Antibody variants against an acidic patch on a PadR regulator

A glutamate on a target helix, reached by arginines from both antibody chains, was the most distinctive residue of this site. The target was a PadR family transcriptional regulator from Bacillota.

Target sequence: MARDQFQTLTEPMYFTLLALGEVRNGAEITSWVEEITKGRIKLAPGTLYALLAQFLENDLIKRVEVEKKGKHYVITEEGRDLLDEEVRRLRLLLSNYDKYFTN

Starting Fv: VH: EVQLVQSGAEVKKPGASVKVSCKASGYDFTRHGMHWVRQAPGQGLEWIGGINPAFGEAVYRRKFQGRVTMTADTSTSTVYMELSSLRSEDTAVYYCARRERFGMLGVWGQGTLVTVSS VL: DVQVTQSPSSLSASVGDRVTITCRSSQSIVSNNGINYVSWYLHKPGKAPQLLIYEGSIRASGVPDRFSGSGSGTDFTLTISSLQPEDFATYYCMQAWKGTRTFGQGTKVEIK

Predicted starting complex, target first:
Amino acid sequence: MARDQFQTLTEPMYFTLLALGEVRNGAEITSWVEEITKGRIKLAPGTLYALLAQFLENDLIKRVEVEKKGKHYVITEEGRDLLDEEVRRLRLLLSNYDKYFTN
Amino acid sequence: EVQLVQSGAEVKKPGASVKVSCKASGYDFTRHGMHWVRQAPGQGLEWIGGINPAFGEAVYRRKFQGRVTMTADTSTSTVYMELSSLRSEDTAVYYCARRERFGMLGVWGQGTLVTVSS
Amino acid sequence: DVQVTQSPSSLSASVGDRVTITCRSSQSIVSNNGINYVSWYLHKPGKAPQLLIYEGSIRASGVPDRFSGSGSGTDFTLTISSLQPEDFATYYCMQAWKGTRTFGQGTKVEIK
Repeated sequence: MARDQFQTLTEPMYFTLLALGEVRNGAEITSWVEEITKGRIKLAPGTLYALLAQFLENDLIKRVEVEKKGKHYVITEEGRDLLDEEVRRLRLLLSNYDKYFTN
Repeated sequence: EVQLVQSGAEVKKPGASVKVSCKASGYDFTRHGMHWVRQAPGQGLEWIGGINPAFGEAVYRRKFQGRVTMTADTSTSTVYMELSSLRSEDTAVYYCARRERFGMLGVWGQGTLVTVSS
Repeated sequence: DVQVTQSPSSLSASVGDRVTITCRSSQSIVSNNGINYVSWYLHKPGKAPQLLIYEGSIRASGVPDRFSGSGSGTDFTLTISSLQPEDFATYYCMQAWKGTRTFGQGTKVEIK
């Protein structure tokens, strides 16, 4: 199944897909992720382009040609579903923690 | 408030084309896909396709592939659906609907009656 | 494409009756996280469809608690626990698995 390799998302995967809720190029992705995570996540170019290639292969993002600005990317409907699935998983983990450890 | 307002009723002859508009307000237009669903008289609901306004790419139900084109204009927050080579069985009310998470259709336009008659 | 089949096509019931409508998909539409890619809609003549239930079991905002959804994977059920006069309508399930949508053929609920 195409989603077997994405049953959970690493933080670089998660934030890259989140950044692609808008049309962005590689440099814009890197800058946005670094800014939103307050410097905690800095995507090296090799890491970023490996993620983008993996996401393109699995139809989680698409290339968009922006006139005079080159290749950009944006999340697809399947990519958005994957991101939303991960958010649900994380919320369940938090709920389970609260149930057993918060008094 | 989130609202979807569609263009008015249309009367067309067989073989013509129709272009229905859906103007969105009350949310960030590019953050939600827009889908089209129709209902012919005496029939059930039928999904036609959807478009992602962020990149202008659409997916169409196979039945409509080649006859339908969806476009988005982010400057006016409007999605268009154009159906060509109209037949009498295309007579229907056409709805736009906003995609919510997991692909559900949470907000609907008021509908646009398209009548195809000779 | 995933197909969905609703049952029954129509039914007649009295105010206060319990009504059950089923929807079966041609393949599983539940994710690894337990998300069912199915939703239920109410449609009255002259009005836009209205979302009732999403993810198979969650009521949309403003939907009375007499409406409930259940099931997982391929078999889904909409239940109206005590039918009211305003519930006369046609009900649809819809699948949204992997970017396509398919509606069931609809269930017309008529008051006896």

Numbering runs sequentially along each chain. That glutamate, target E77, lay in an acidic helical stretch with D81, D84 and E85, interspersed with R80 and R88. Nearby target strands presented K62, V64 and V74. All structures and binding effects here were computed, and none should be taken as an experimental result. Each mutant was compared with the parent, meaning the best design up to that point.

1. Light-chain Y37->R replaced a CDR-L1 tyrosine that rested against target D81 and hydrogen-bonded to E85. Computed binding went down, and the parent stayed. The mutant could not be placed reliably on the target. Although arginine complements acids, it may have been a poor substitute for a flat ring with a well-positioned hydroxyl.

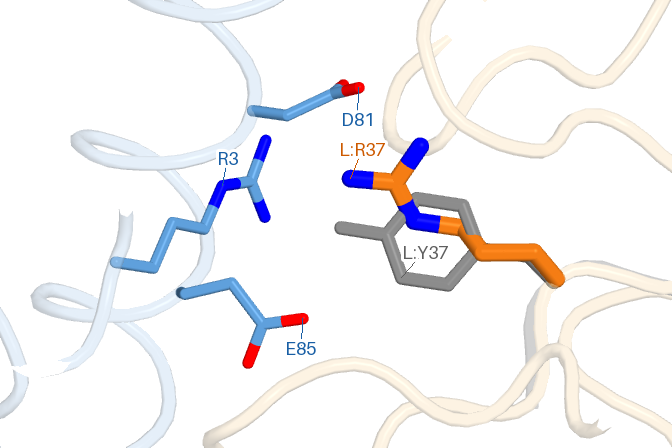
Light-chain Y37->R laid onto the parent's pose, with the old side chain gray, the new one orange, and target R3, D81 and E85 blue. In every panel, a dashed line is a polar contact in that particular model; the text goes by what most predictions agree on, which may be fewer bonds.

2. Heavy-chain F102->H changed the CDR-H3 ring lying across target D84, E85 and R88. Predicted binding was about the same, so phenylalanine remained. The pose shifted, with histidine against target D81 and D84 and its backbone hydrogen-bonded to D81. Heavy-chain H35 lost its bond to target E77 while the heavy-chain G33 backbone gained one, suggesting that such trades roughly cancelled.

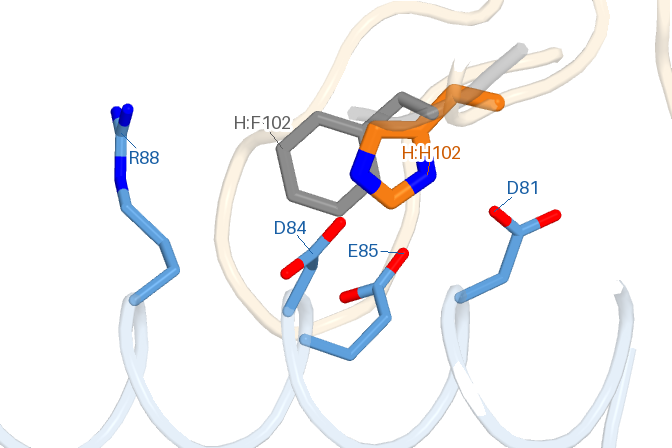
Heavy-chain F102->H beside target D81, D84, E85 and R88.

3. Light-chain N32->S shortened a CDR-L1 residue that only grazed target Q7. The change was predicted to destabilize the complex greatly and was dropped. No dependable binding geometry emerged, and that faint original contact did not explain the loss.

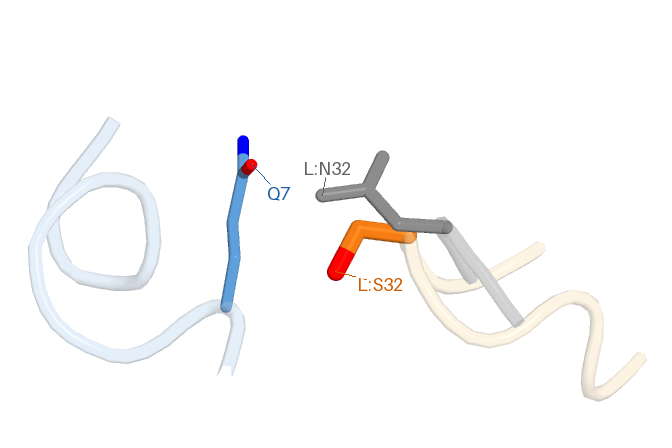
Light-chain N32->S near target Q7, overlaid on the parent's pose.

4. Heavy-chain F55->S removed a CDR-H2 ring that leaned on target V74. This was computed to be favorable, and the mutant became the parent. Serine still met V74, the heavy-chain F102 backbone gained a hydrogen bond to target D81, and light-chain N33 lost its packing against target R89. A small, uncharged residue probably fitted more easily beside the strand.

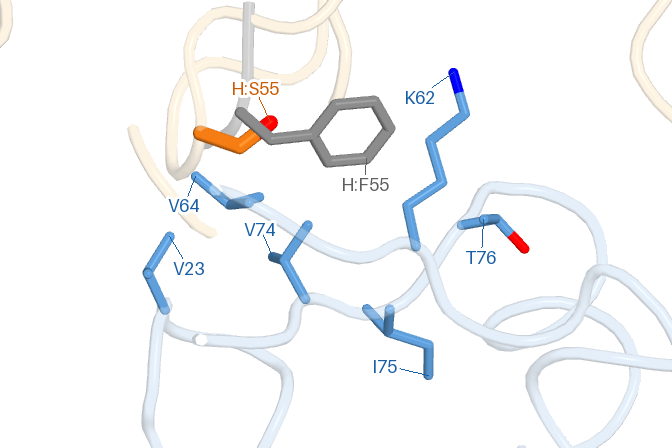
Heavy-chain F55->S among target V23, K62, V64 and V74.

5. Heavy-chain D28->I, S55->G and E57->T came together. D28 in CDR-H1 had no lasting target contact, while in CDR-H2, S55 sat against target V74 and E57 by now only brushed target K62. The combination was predicted to boost binding greatly and was carried forward. Threonine packed against K62, glycine skimmed target V23, V64 and V74, and isoleucine made no steady contact. The heavy-chain F102 backbone bond disappeared. Shorter side chains may have let CDR-H2 settle against the strands, though no change was isolated.

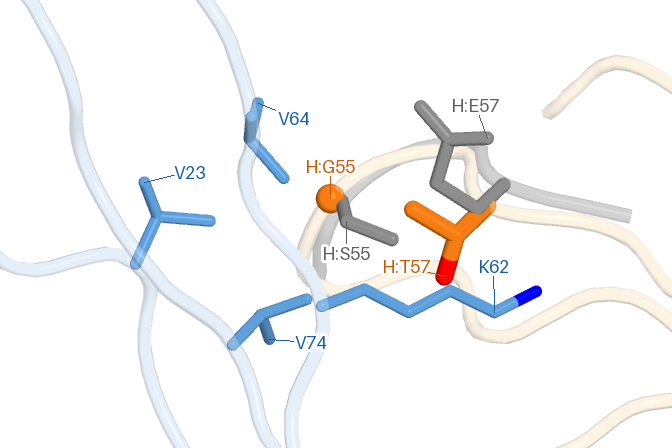
Heavy-chain S55->G and E57->T facing target V23, K62, V64 and V74.

6. Light-chain E55->W and K98->N replaced a CDR-L2 glutamate salt-bridged to target R88 and a CDR-L3 lysine in slight contact with target E78. The pair was expected to hurt badly and was not kept. The modelled arrangement was too uncertain to assign contacts. Exchanging a charge partner for a bulky ring was a plausible cause, but losing positive charge near E78 could also have mattered.

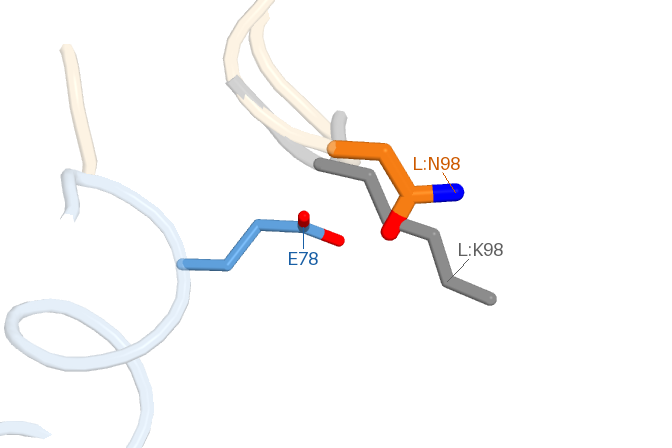
Light-chain K98->N near target E78, placed on the parent's pose.

7. Heavy-chain R101->E was paired with light-chain N32->S. The CDR-H3 arginine lay against target D84, close to the similarly charged R88, and the asparagine grazed target Q7. Computed binding hardly moved, leaving the parent in place. Glutamate formed a salt bridge with R88 but also sat against acidic D84, apparently swapping one repulsion for another. Serine still brushed Q7, and the contacts did not reveal why its earlier penalty was absent.

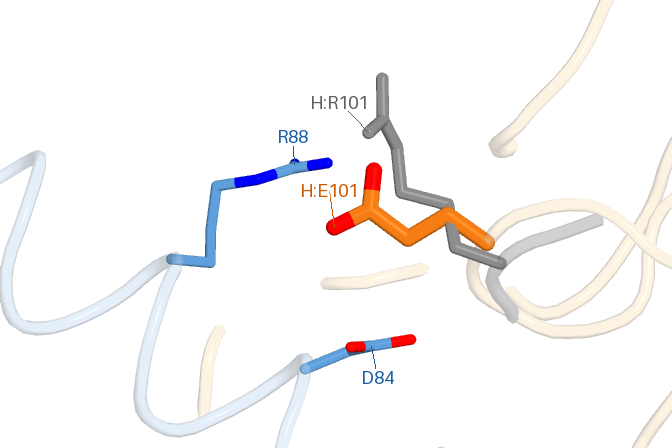
Heavy-chain R101->E with target D84 and R88.

8. This mutant combined heavy-chain G55->D and V59->T with light-chain S31->N. The glycine had lightly touched target V23, V64 and V74, the valine had skimmed target K62, and the serine had hydrogen-bonded to target E85. The set was computed to be highly unfavorable and was discarded. With no trustworthy pose, the cause stayed open: a carboxylate beside hydrophobic valines and a disturbed bond to E85 were both candidates.

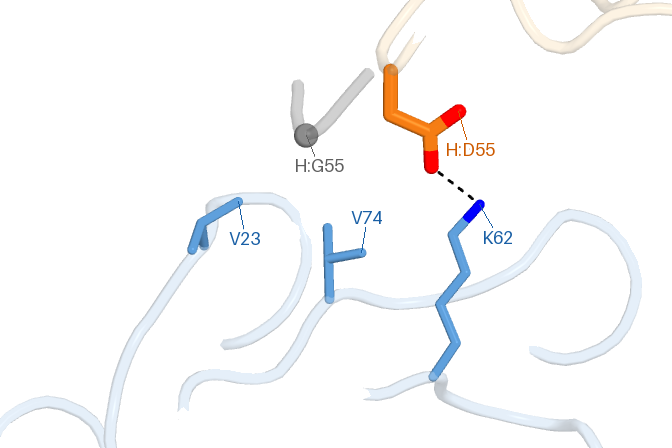
Heavy-chain G55->D near target V23, K62 and V74.

9. Heavy-chain R99->S and light-chain R101->H replaced the CDR3 arginines salt-bridged to target E77. The heavy-chain arginine also paired with target D81 and lay against positively charged R80. Computed binding fell sharply, so both arginines stayed. The model found no convincing placement, probably because serine and a mostly neutral histidine could not balance the clustered acids. Their separate costs were not resolved.

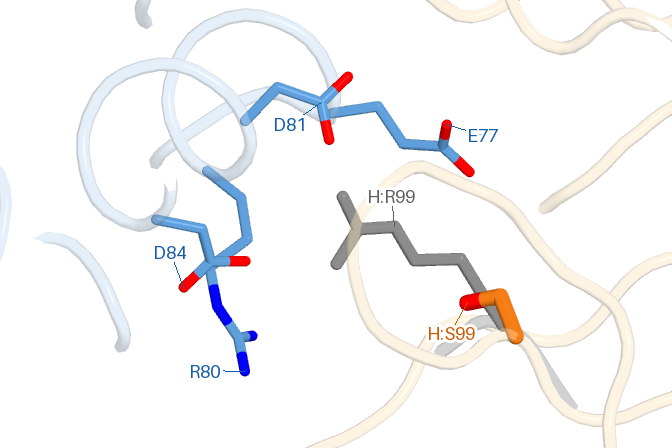
Heavy-chain R99->S on the parent's pose, with target E77, R80, D81 and D84.

10. Heavy-chain H35->Q accompanied light-chain I35->E and R101->H. The original histidine hydrogen-bonded to target E77, the arginine paired with that same acid, and the isoleucine lay on target E85 and R88. These changes were predicted to diminish binding severely and were set aside. No reliable complex was obtained. Weaker pairing with E77, a new negative charge beside E85, or both could have been responsible.

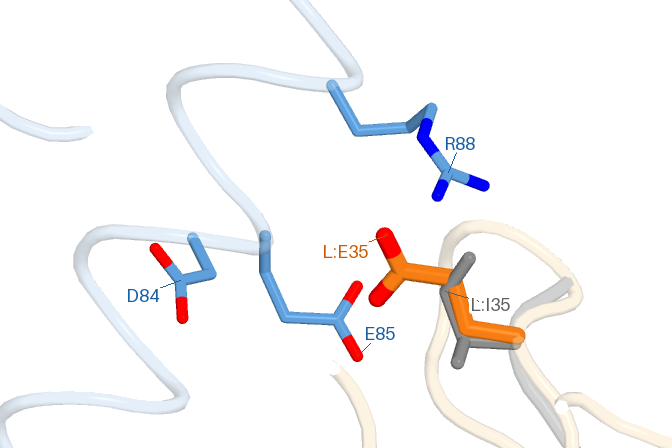
Light-chain I35->E superimposed on the parent's pose beside target D84, E85 and R88.

11. Light-chain I35->Q alone altered that CDR-L1 contact with target E85 and R88. It was predicted to destabilize the complex strongly, and isoleucine was retained. Glutamine still rested on E85 and hydrogen-bonded to R88, while heavy-chain T30 gained a bond to target E22. The new polar contacts apparently could not replace hydrophobic packing, which the carbon stems of charged residues can support.

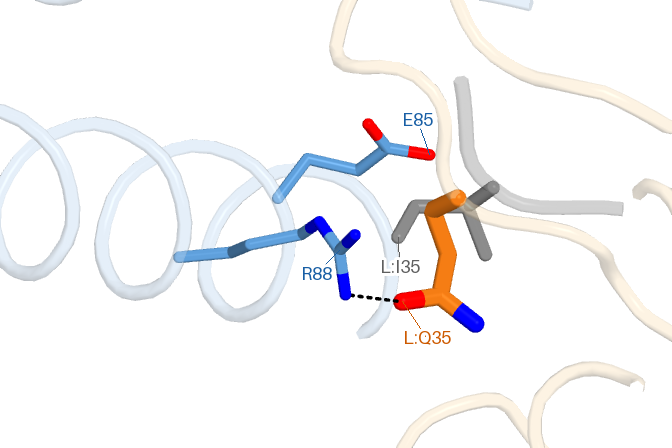
Light-chain I35->Q next to target E85 and R88.

12. Heavy-chain G33->F in CDR-H1 and M104->R in CDR-H3 changed residues with no persistent target contact. Computed binding went up, making this the new parent. Phenylalanine lay against target T76 and E77, the new arginine found no steady partner, and heavy-chain R101 was no longer close to target R88. The ring may have filled unused space, while arginine could have acted through overall charge or loop shape. Neither was tested alone.

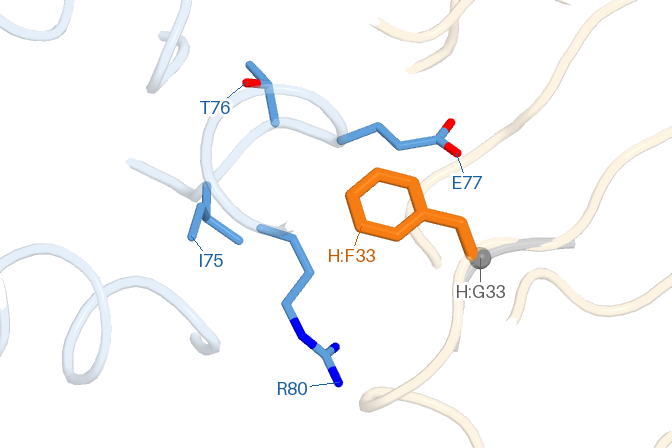
Heavy-chain G33->F with target I75, T76, E77 and R80.

13. Heavy-chain A54->F and F102->Y enlarged a CDR-H2 alanine that skimmed target G21, V23 and V74, and the ring covering target D84, E85 and R88. Together they were expected to hurt greatly, and the parent stood. The new phenylalanine met target E22 and V23. Tyrosine stayed on D84, hydrogen-bonded to that residue's backbone and used its own backbone to bond to target D81, but no longer covered E85 or R88. Lost packing or crowding in CDR-H2 might have outweighed those bonds.

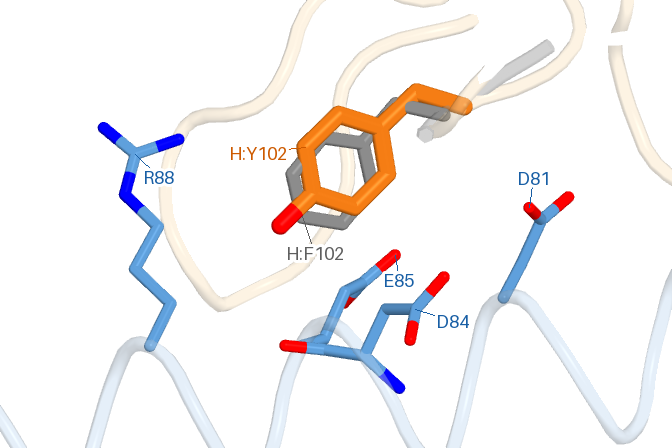
Heavy-chain F102->Y alongside target D81, D84, E85 and R88.

14. Heavy-chain F33->N and T57->M were joined by light-chain N32->Y. The phenylalanine had covered target T76 and E77, the threonine had leaned on target K62, and the asparagine had brushed target D4 and Q7. The mutant was computed to be unfavorable and was not adopted. The new asparagine hydrogen-bonded to E77, methionine reached K62 and T76, and tyrosine rested on Q7. Losing the heavy-chain ring was one possible cause, inseparable from the other changes.

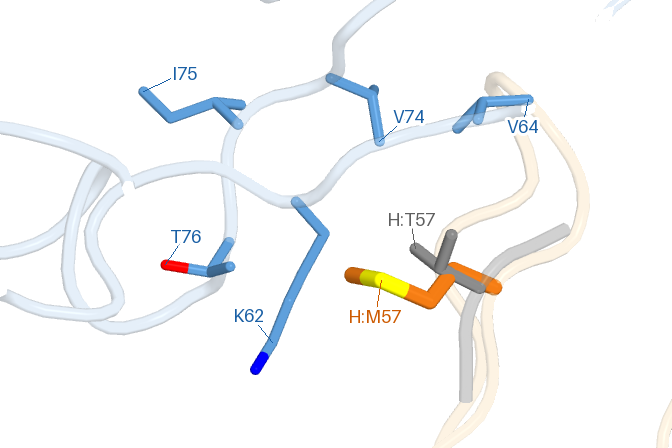
Heavy-chain T57->M near target K62, V64, V74 and T76.

15. Heavy-chain M34->L, at a CDR-H1 position without steady target contact, was combined with light-chain N32->S, where asparagine grazed target D4 and Q7. The predicted effect was roughly neutral, and the parent was kept. Neither new residue engaged the target consistently, and the cost of this serine seemed to depend on the surrounding sequence.

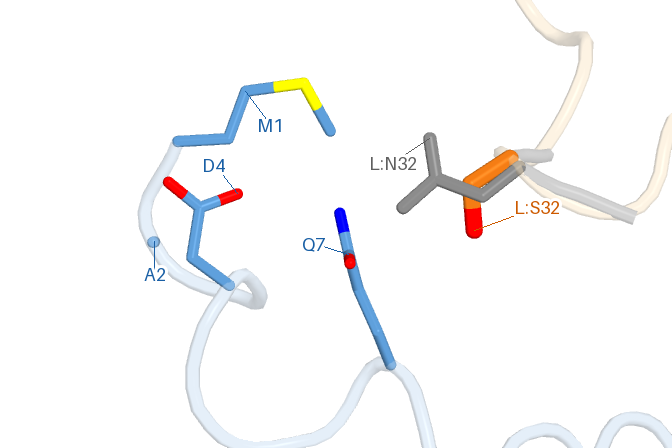
Light-chain N32->S with target M1, A2, D4 and Q7.

Mutant 12 was the best overall, with a confidently modelled interface and far better predicted binding than the start. It carried heavy-chain D28->I, G33->F, F55->G, E57->T and M104->R, with the light chain unchanged.

Final Fv: VH: EVQLVQSGAEVKKPGASVKVSCKASGYIFTRHFMHWVRQAPGQGLEWIGGINPAGGTAVYRRKFQGRVTMTADTSTSTVYMELSSLRSEDTAVYYCARRERFGRLGVWGQGTLVTVSS VL: DVQVTQSPSSLSASVGDRVTITCRSSQSIVSNNGINYVSWYLHKPGKAPQLLIYEGSIRASGVPDRFSGSGSGTDFTLTISSLQPEDFATYYCMQAWKGTRTFGQGTKVEIK

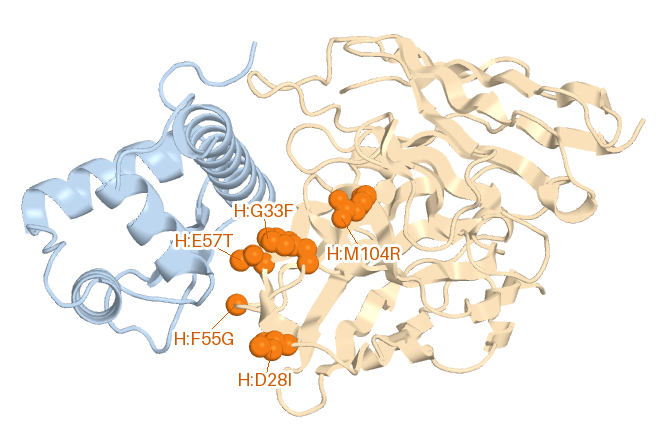
The whole final complex, with the target pale blue, the binder pale orange and side chains that differ from the start as orange spheres.

Along the target helix, the predictions favored keeping complementary charges: heavy-chain R99 against target E77, D81 and D84, light-chain R101 against target E77, and light-chain E55 against target R88. Hydrogen bonds ran from heavy-chain H35 to target E77, and from light-chain S31, N33 and Y37 to target E85. Most of these binder residues were changed only in combination, and N33 never was, so their individual weights remained uncertain.

For packing, the predictions favored a hydrophobic side chain at light-chain 35, tyrosine at light-chain 37, and phenylalanine or histidine at heavy-chain 102. Beside the target strands, they preferred a small, uncharged residue at heavy-chain 55. Threonine at heavy-chain 57 and phenylalanine at heavy-chain 33 each belonged to a favorable combination.

The changes to avoid, by these predictions, were stripping target E77 or R88 of charge partners, placing acids beside the target valines or E85, and trading nonpolar packing over target E85 and R88 for extra hydrogen bonds.